Predicted Effects of Sequence Changes in a Minibinder Against an S24/S26-Family Peptidase Domain

The target was the Peptidase S24/S26A/S26B/S26C domain-containing protein from Eubacteriales.

Target sequence: MTQETLTRSIPMEIWCQLAREGSAPPVTICLEGDSMRPLIRRGKDPVTIIPLNRPLQKGDVVLFQLGERYIVHRVWKLKPGWVQTFGDNCWNPEPWFPEEQVLGMVVKFSRNGKVHRLDTPRACVWGRMWMAIYPIRLCYKRLRSLAGRCYRRIFPKK

Starting binder sequence: MSFEEISNLSKEQLLAIAAELFKQAEREPGFRFENAEELLKSPKFKKVMLKVLERYAKQGDKEAVELIAAAKKKAQ

This is the structural model for those sequences.
């Protein structure tokens, strides 16, 4: 199951096409997977996306297209003309893809009735830090996975 | 269904399609265009809407075909 694939619908396709032409309005959507946890919860924390209006920076949260899928993940690495994204809660980053496949940037989300900006210097610093500590995050995920497998072997009754 | 057939729809038929699309969008979890009223006034929005609908209708998408058909029945 794709953790962060957005539903492909006619309204979504219209928004994406408007964004490619530089004229899309802000749109608010709910994410359909857990790949942006712990910050953004599936189905609960609506995000607001605008068309990309500045060069990408590491730590930005972006909407992009990979093949037939629309995905919201964080920018991890950049090189001229290319971007590599990585979901906040994912095991693996996406492969490098052309920068032109980025359709928009998440500028805010709502959680527990409060609005949290993602386009501020504080949010940008947090995003870069979250990406920079990915080896520790992966190590923790591996240890947790190992513990879960050990638990199932010790308590096999499910 | 061809682009020329879709492009010949009246202004009221186009508004009916847009209204139904916004209702459809509200059924998606949290999906909302933030400037819907201003979008309805935009020629670029109408052009993109028709282009996407034509593409989906040519692919046999049932919802796109039904949207266009319903708009034609609301002719003035």

All structures, contacts and changes in binding described here are the output of a computational model; none was observed in an experiment.

1. After F33R and L39F, the binder was predicted to show a large loss in affinity relative to the parent, here the starting design, which was kept. F33, on the binder's strand, had packed against P11 and W15 of the target, and L39, on helix 3, against target P25. The model settled on no reliable placement for the variant, so its new contacts are unknown. A likely reason is that R33 put a positive charge where an aromatic ring had met nonpolar residues, though L39F may have contributed.

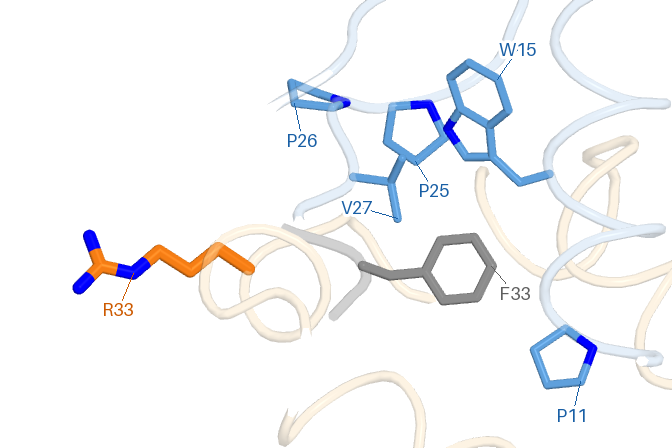
Close-up of F33R laid onto the earlier design's pose, with the old side chain in gray, the new one in orange and target residues P11, W15, P25, P26 and V27 in blue. Throughout, dashed lines are the polar contacts of just the one model drawn; a bond that most other predictions lack is treated as absent in the text.

2. The takeaway for K44R with Q59E was that predicted binding held steady, and the parent was retained. Both residues lie on helix 4. K44 had packed against target S23, whereas R44 packed against target L18. Residue 59 had no lasting contact with the target in either form. The swap at 44 kept the positive charge, which probably explains why so little changed.

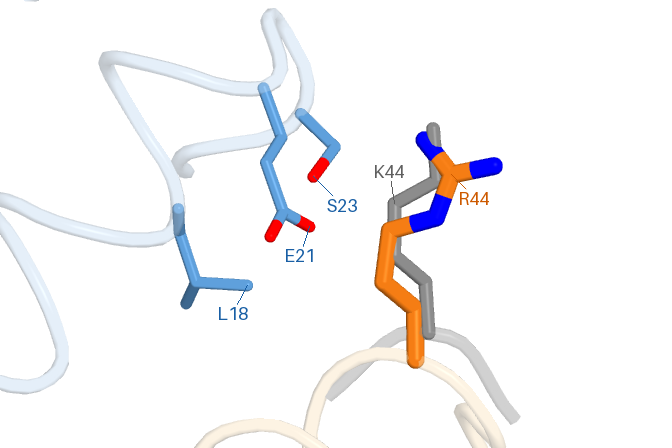
Close-up of K44R with target residues L18, E21 and S23.

3. The binder with N35L, R55K and D61S was predicted to underperform the parent by a wide margin, so the parent stayed in place. In the parent, N35 and D61, both in loops, made only marginal contact with target P26 and I10, respectively. R55, on helix 4, formed a salt bridge with target E13. No dependable arrangement was predicted for the variant. K55 kept the positive charge, so charge loss cannot explain the result, and the three mutations cannot be separated.

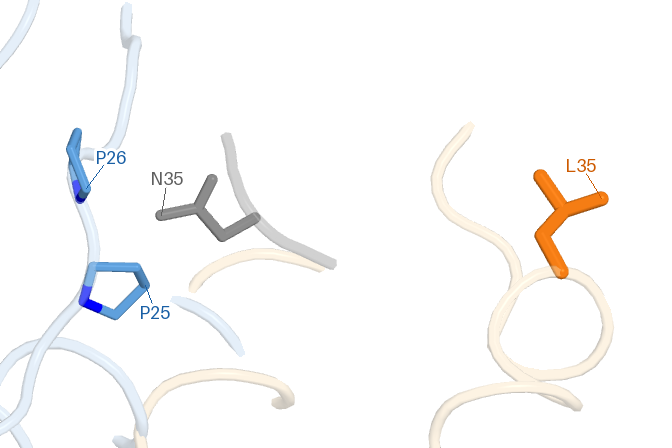
Close-up of N35L laid onto the earlier design's pose, with target residues P25 and P26.

4. In the presence of K44R, K46L and K47R, all on helix 4, predicted binding to the target appeared enhanced, and this design became the new parent. K44 had only packed against target S23. R44 formed a salt bridge with target E21 and hydrogen bonds to S23 and to the backbone of L18 and S23. R47 came just within reach of E21, while L46 made no lasting contact. The added polar contacts of R44 plausibly helped, but K44R had brought no gain alongside Q59E, so the credit remains shared.

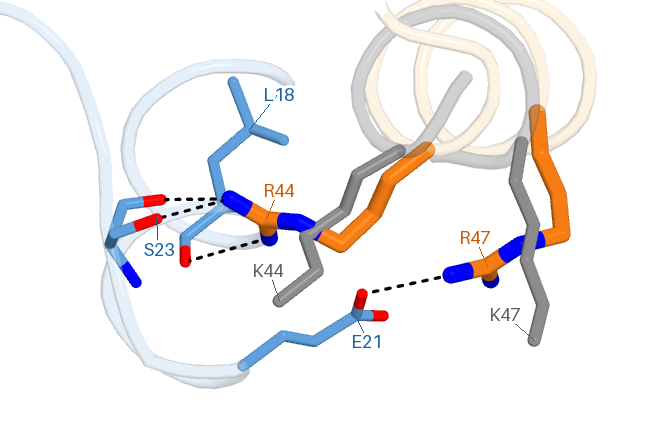
Close-up of K44R and K47R with target residues L18, E21 and S23.

5. It seemed that the variant with F31M, E34K and M49I was predicted to bind the target less strongly than the parent, which was kept. On the binder's strand, M31 retained the contacts of F31 with target P11, M12, V27 and I29 and added W15. I49, on helix 4, still packed against target I14. In the loop, K34 kept its backbone hydrogen bond and packing with target P26 but lost the hydrogen bond that E34 had made to T28. That lost bond, together with the reversed charge, may have contributed, although the mutations were not tested apart.

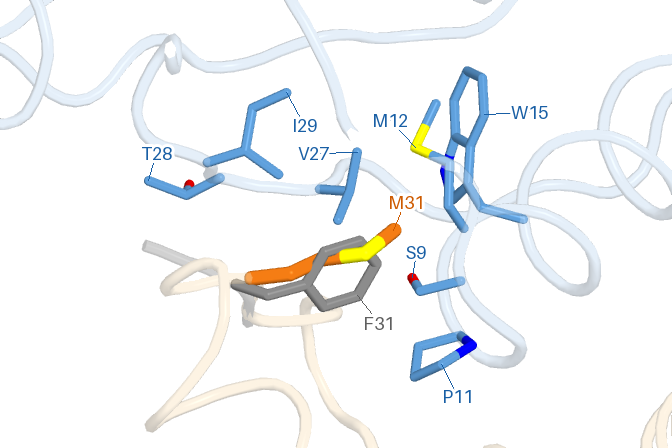
Close-up of F31M with target residues S9, P11, M12, W15, V27, T28 and I29.

6. After R32Y and S42R, the binder was predicted to show a loss in affinity relative to the parent, which remained unchanged. Position 32, on the strand, kept its backbone-to-backbone hydrogen bond with target T28, and Y32 also packed against that residue. R42, in a loop, only grazed target S23. Elsewhere, F33 gained contact with target V27 and Y56 a hydrogen bond to E13, while R44 lost its hydrogen bonds to the backbone of L18 and S23. These contacts do not clearly account for the loss.

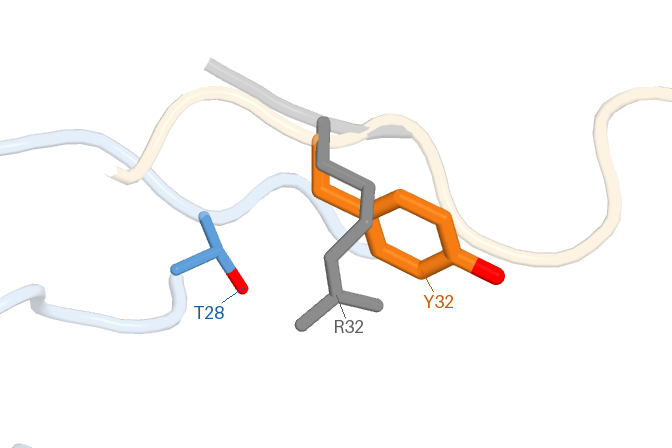
Close-up of R32Y with target residue T28.

7. The takeaway for F31I, S42R and E63A was that predicted binding was unchanged, and the parent was carried forward. I31 kept the strand's packing against target P11 and I29 but gave up M12 and V27. R42 made no lasting contact, and A63, on helix 5, lost a marginal one with target I10. The hydrogen bonds from E34 to T28 and from R44 to the backbone of L18 and S23 were also absent. Isoleucine is still nonpolar, which probably let it stand in for the larger ring.

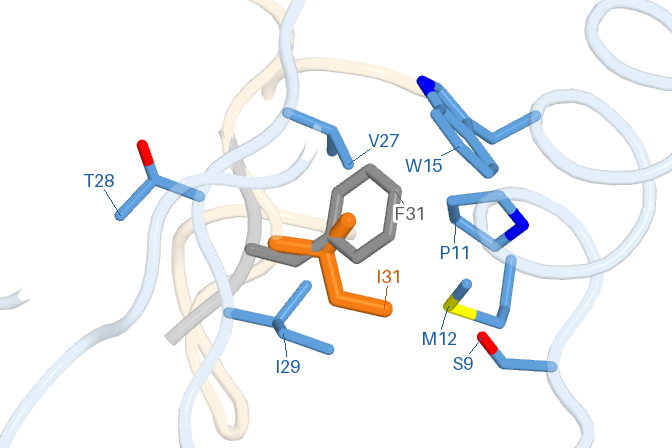
Close-up of F31I with target residues S9, P11, M12, W15, V27, T28 and I29.

8. The binder with E34N and F45R was predicted to underperform the parent, which was retained. N34 preserved the loop's contacts with target P26 and T28, including the hydrogen bonds. On helix 4, F45 had packed against target I14 and L18; R45 instead packed against L18 and S23 and hydrogen-bonded to the backbone of S23. V48 also lost its contact with I14. Replacing a nonpolar ring with a charged chain near I14 was probably costly, though E34N cannot be excluded.

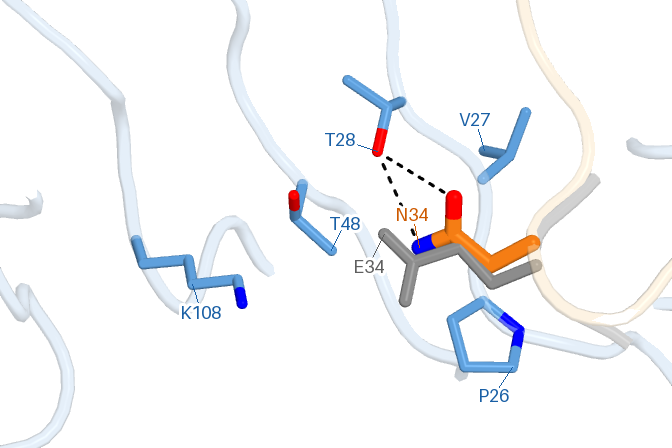
Close-up of E34N with target residues P26, V27, T28, T48 and K108.

9. In the presence of M49L and Y56L, both on helix 4, predicted binding to the target appeared unaffected, and the parent stayed. L49 still packed against target I14, and L56 still packed against I10 and E13. V48 lost its contact with I14, V52 gained one with Q17, and R55 came close to the like-charged target residue R20. Both new side chains were nonpolar and kept the earlier packing, which probably explains the parity.

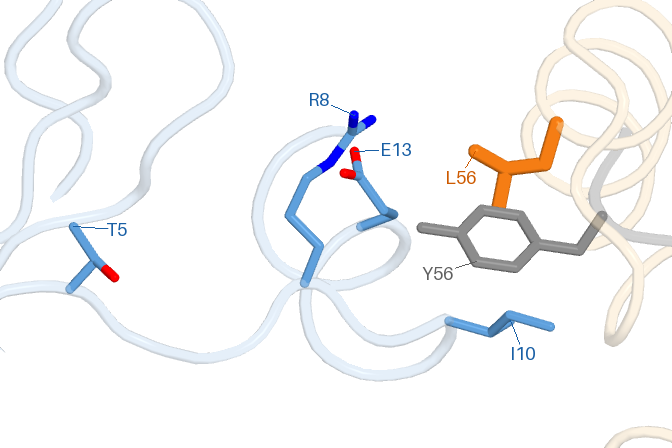
Close-up of Y56L with target residues T5, R8, I10 and E13.

10. It seemed that the variant with F45N and E63Q was predicted to bind less strongly than the parent, which was not replaced. N45 kept packing against target L18 but lost I14, and V48 lost I14 as well. Q63 packed more firmly against target I10. R44 exchanged its hydrogen bonds to the backbone of L18 and S23 for one to the backbone of E21. The small, polar N45 probably covered the nonpolar surface less well than the ring had, although E63Q was present too.

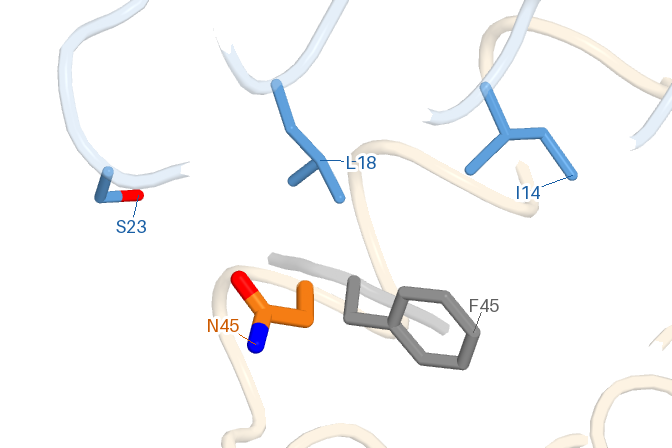
Close-up of F45N with target residues I14, L18 and S23.

11. After L21F and F33K, the binder was predicted to show a large loss in affinity relative to the parent, which was kept. F21, on helix 2, retained the packing of L21 against target I10 and P11 and added I14. K33 lost every lasting contact that F33 had made with target P11, I14, W15 and P25. The neighboring F31 also let go of M12, V27 and I29. As with R33, a positive charge in this nonpolar site is the likelier cause, but L21F was not tested alone.

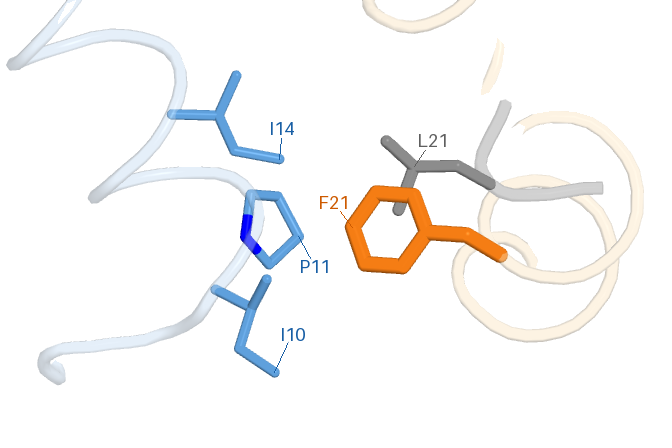
Close-up of L21F with target residues I10, P11 and I14.

12. The takeaway for K11R and P29L, both on helix 2, was that predicted binding improved, and this design became the new parent. P29 had made no lasting contact in the previous parent, whereas L29 packed against target P11. Residue 11 touched nothing on the target before or after and kept its positive charge. The side chain of R44 lost its hydrogen bond to the backbone of L18. The new nonpolar contact at P11 is the most plausible source of the gain, though K11R came with it.

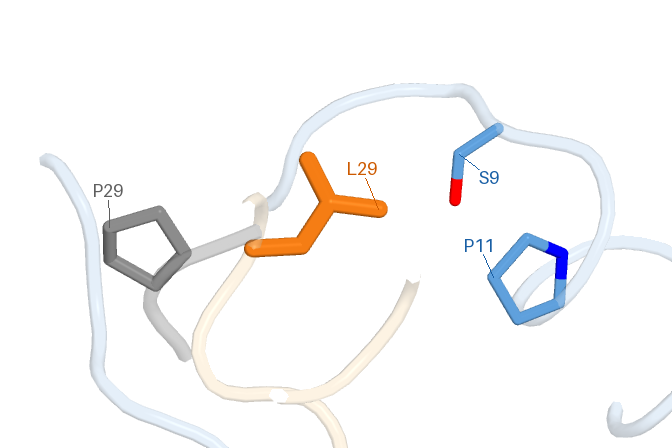
Close-up of P29L, with the old binder laid onto the new pose and target residues S9 and P11.

13. The binder with L39I, F45V and L53E was predicted to underperform the parent by a wide margin, and the parent was kept. L39, on helix 3, had packed against target P25; F45 and L53, on helix 4, had packed against I14 and I10. The model offered no trustworthy placement for the variant. E53 brought a negative charge to a nonpolar contact and V45 was smaller than the ring it replaced, so either could have hurt. Their shares are unresolved.

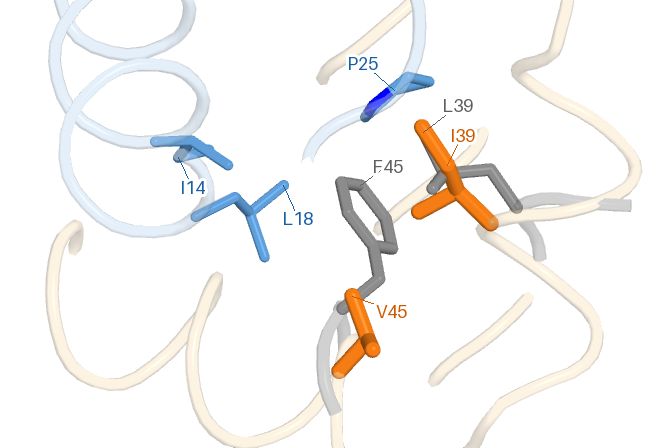
Close-up of F45V and L39I laid onto the earlier design's pose, with target residues I14, L18 and P25.

14. In the presence of L21M, R32Y and E63A, predicted binding to the target appeared diminished, and the parent was retained. M21 moved its packing from target I10 to P11 and I14. Y32 kept the backbone hydrogen bond with T28 and packed against it, while A63 still skimmed I10. F33 gained contact with P25, and Y56 gained a hydrogen bond to E13. The contacts gained outnumber those lost, so they do not explain the result.

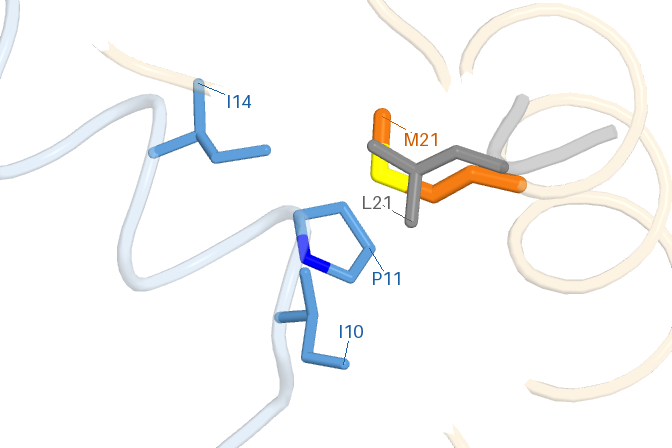
Close-up of L21M with target residues I10, P11 and I14.

15. It seemed that the variant with L21M and R32Y was predicted to bind less strongly than the parent, which again stayed. M21 and Y32 made the same contacts as in the preceding design. E63, now unmutated, packed against target I10, and R44 no longer packed against S23. The loss therefore did not depend on E63A, but the contacts do not show whether M21 or Y32 was responsible.

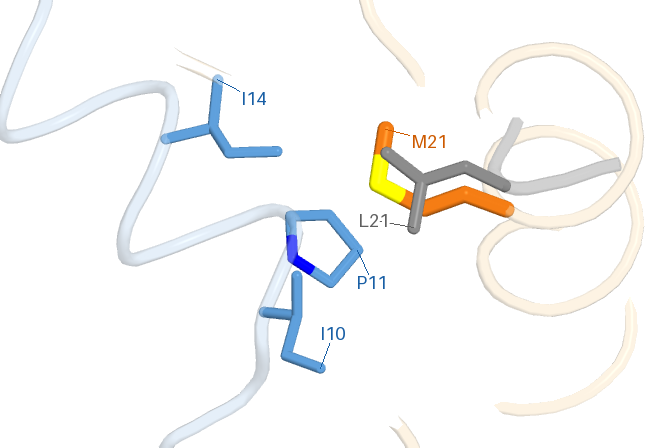
Close-up of L21M with target residues I10, P11 and I14.

16. After L29F and V48Q, the binder was predicted to show a loss in affinity relative to the parent, which was kept. F29, on helix 2, left target P11 and packed against T7 and S9. On helix 4, Q48 kept Q17 and L18, gave up I14, and gained packing and a hydrogen bond with E21. L21 picked up P11, while R44 lost its hydrogen bond to the backbone of S23. Both mutations gave up nonpolar contacts, a plausible but unseparated cause.

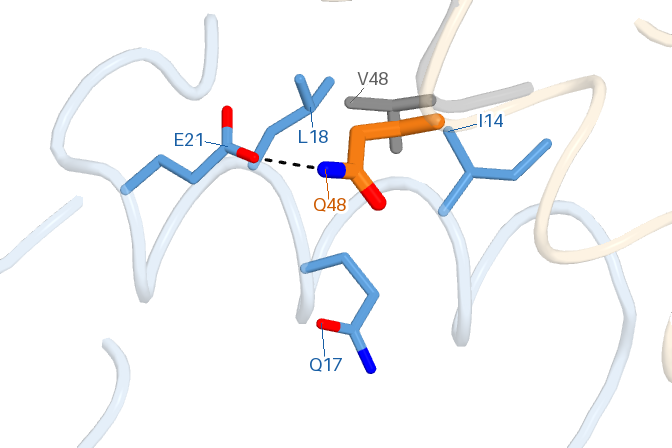
Close-up of V48Q with target residues I14, Q17, L18 and E21.

17. The takeaway for F31I, E63A and A71G was that predicted binding held level, and the parent was carried forward. I31 kept target P11, M12 and I29 and lost only V27. A63 gave up a marginal contact with I10, and residue 71, on helix 5, had none to lose. R32 gained packing against T28, while R44 lost its hydrogen bond to the backbone of S23. Isoleucine again appeared to supply enough nonpolar surface at position 31.

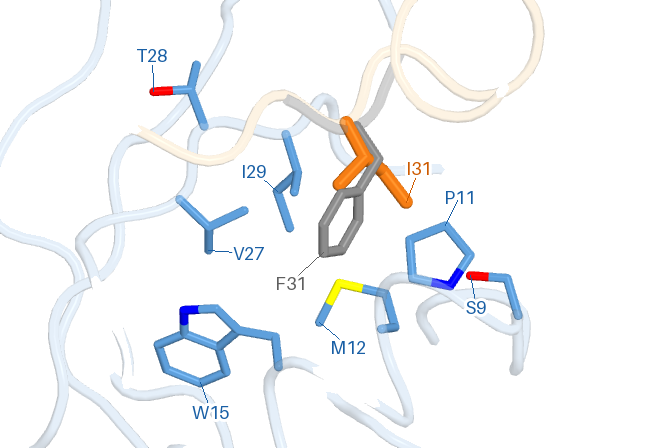
Close-up of F31I with target residues S9, P11, M12, W15, V27, T28 and I29.

18. The binder with R32M and E63P was predicted to match the parent, which remained in place. M32 preserved the backbone-to-backbone hydrogen bond with target T28, and P63 lost a marginal contact with I10. E34 lost its hydrogen bond to T28, and R44 lost its contacts with S23. The arginine side chain at 32 had made no lasting contact of its own in the parent, which probably explains why methionine could replace it.

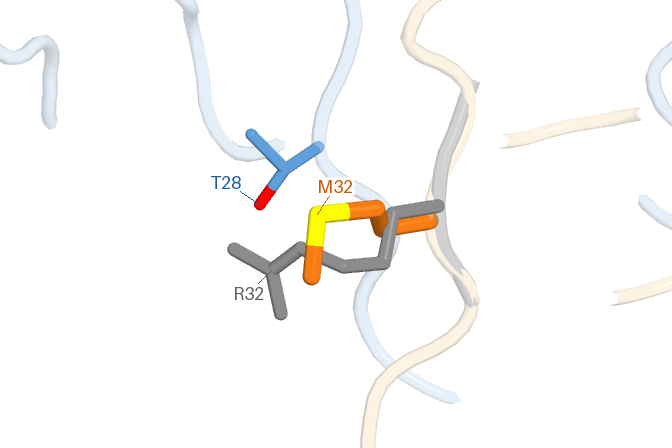
Close-up of R32M with target residue T28.

The best design was the one that introduced K11R and P29L on top of K44R, K46L and K47R. Its predicted binding was far stronger than that of the starting design.

Final binder sequence: MSFEEISNLSREQLLAIAAELFKQAERELGFRFENAEELLKSPRFLRVMLKVLERYAKQGDKEAVELIAAAKKKAQ

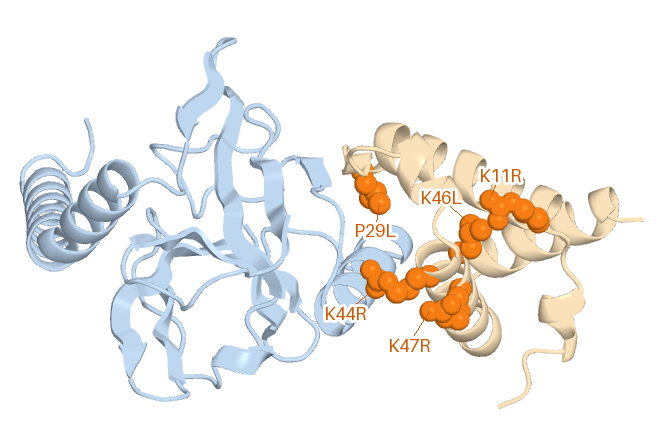
The whole final complex, with the target in pale blue, the binder in pale orange and the side chains that differ from the start as orange spheres.

What this target wants from a binder

The predictions favor a binder that covers the nonpolar residues of the target's helix, chiefly I10, P11, I14 and L18, and continues onto W15, P25 and the strand residues V27 and I29. Position 33 appears to need its aromatic ring: both designs with a positive charge there lost heavily, though each carried a second mutation. Position 45 also favors phenylalanine, since arginine, asparagine and valine all appeared in weaker designs. At position 29, leucine against P11 accompanied a gain, whereas phenylalanine, paired with V48Q, accompanied a loss.

Other positions seem more forgiving. Isoleucine was tolerated at 31 in two different parents, and leucine at 49 and 56 in one design. At 32, the backbone hydrogen bond with T28 persisted in every variant; methionine was tolerated, but all three designs with tyrosine were weaker. L21 and L39 are best left as leucine, as no design that changed either one improved or held level, although companions cloud both cases.

Polar contacts work best at the edge. Arginine at 44 suits the acidic E21, but its hydrogen bonds to the backbone of L18 and S23 came and went without tracking predicted affinity. R55 pairs with E13, and its replacement was never isolated. The main things to avoid are charged side chains facing the nonpolar residues and the loss of contact with I14 in exchange for a new hydrogen bond.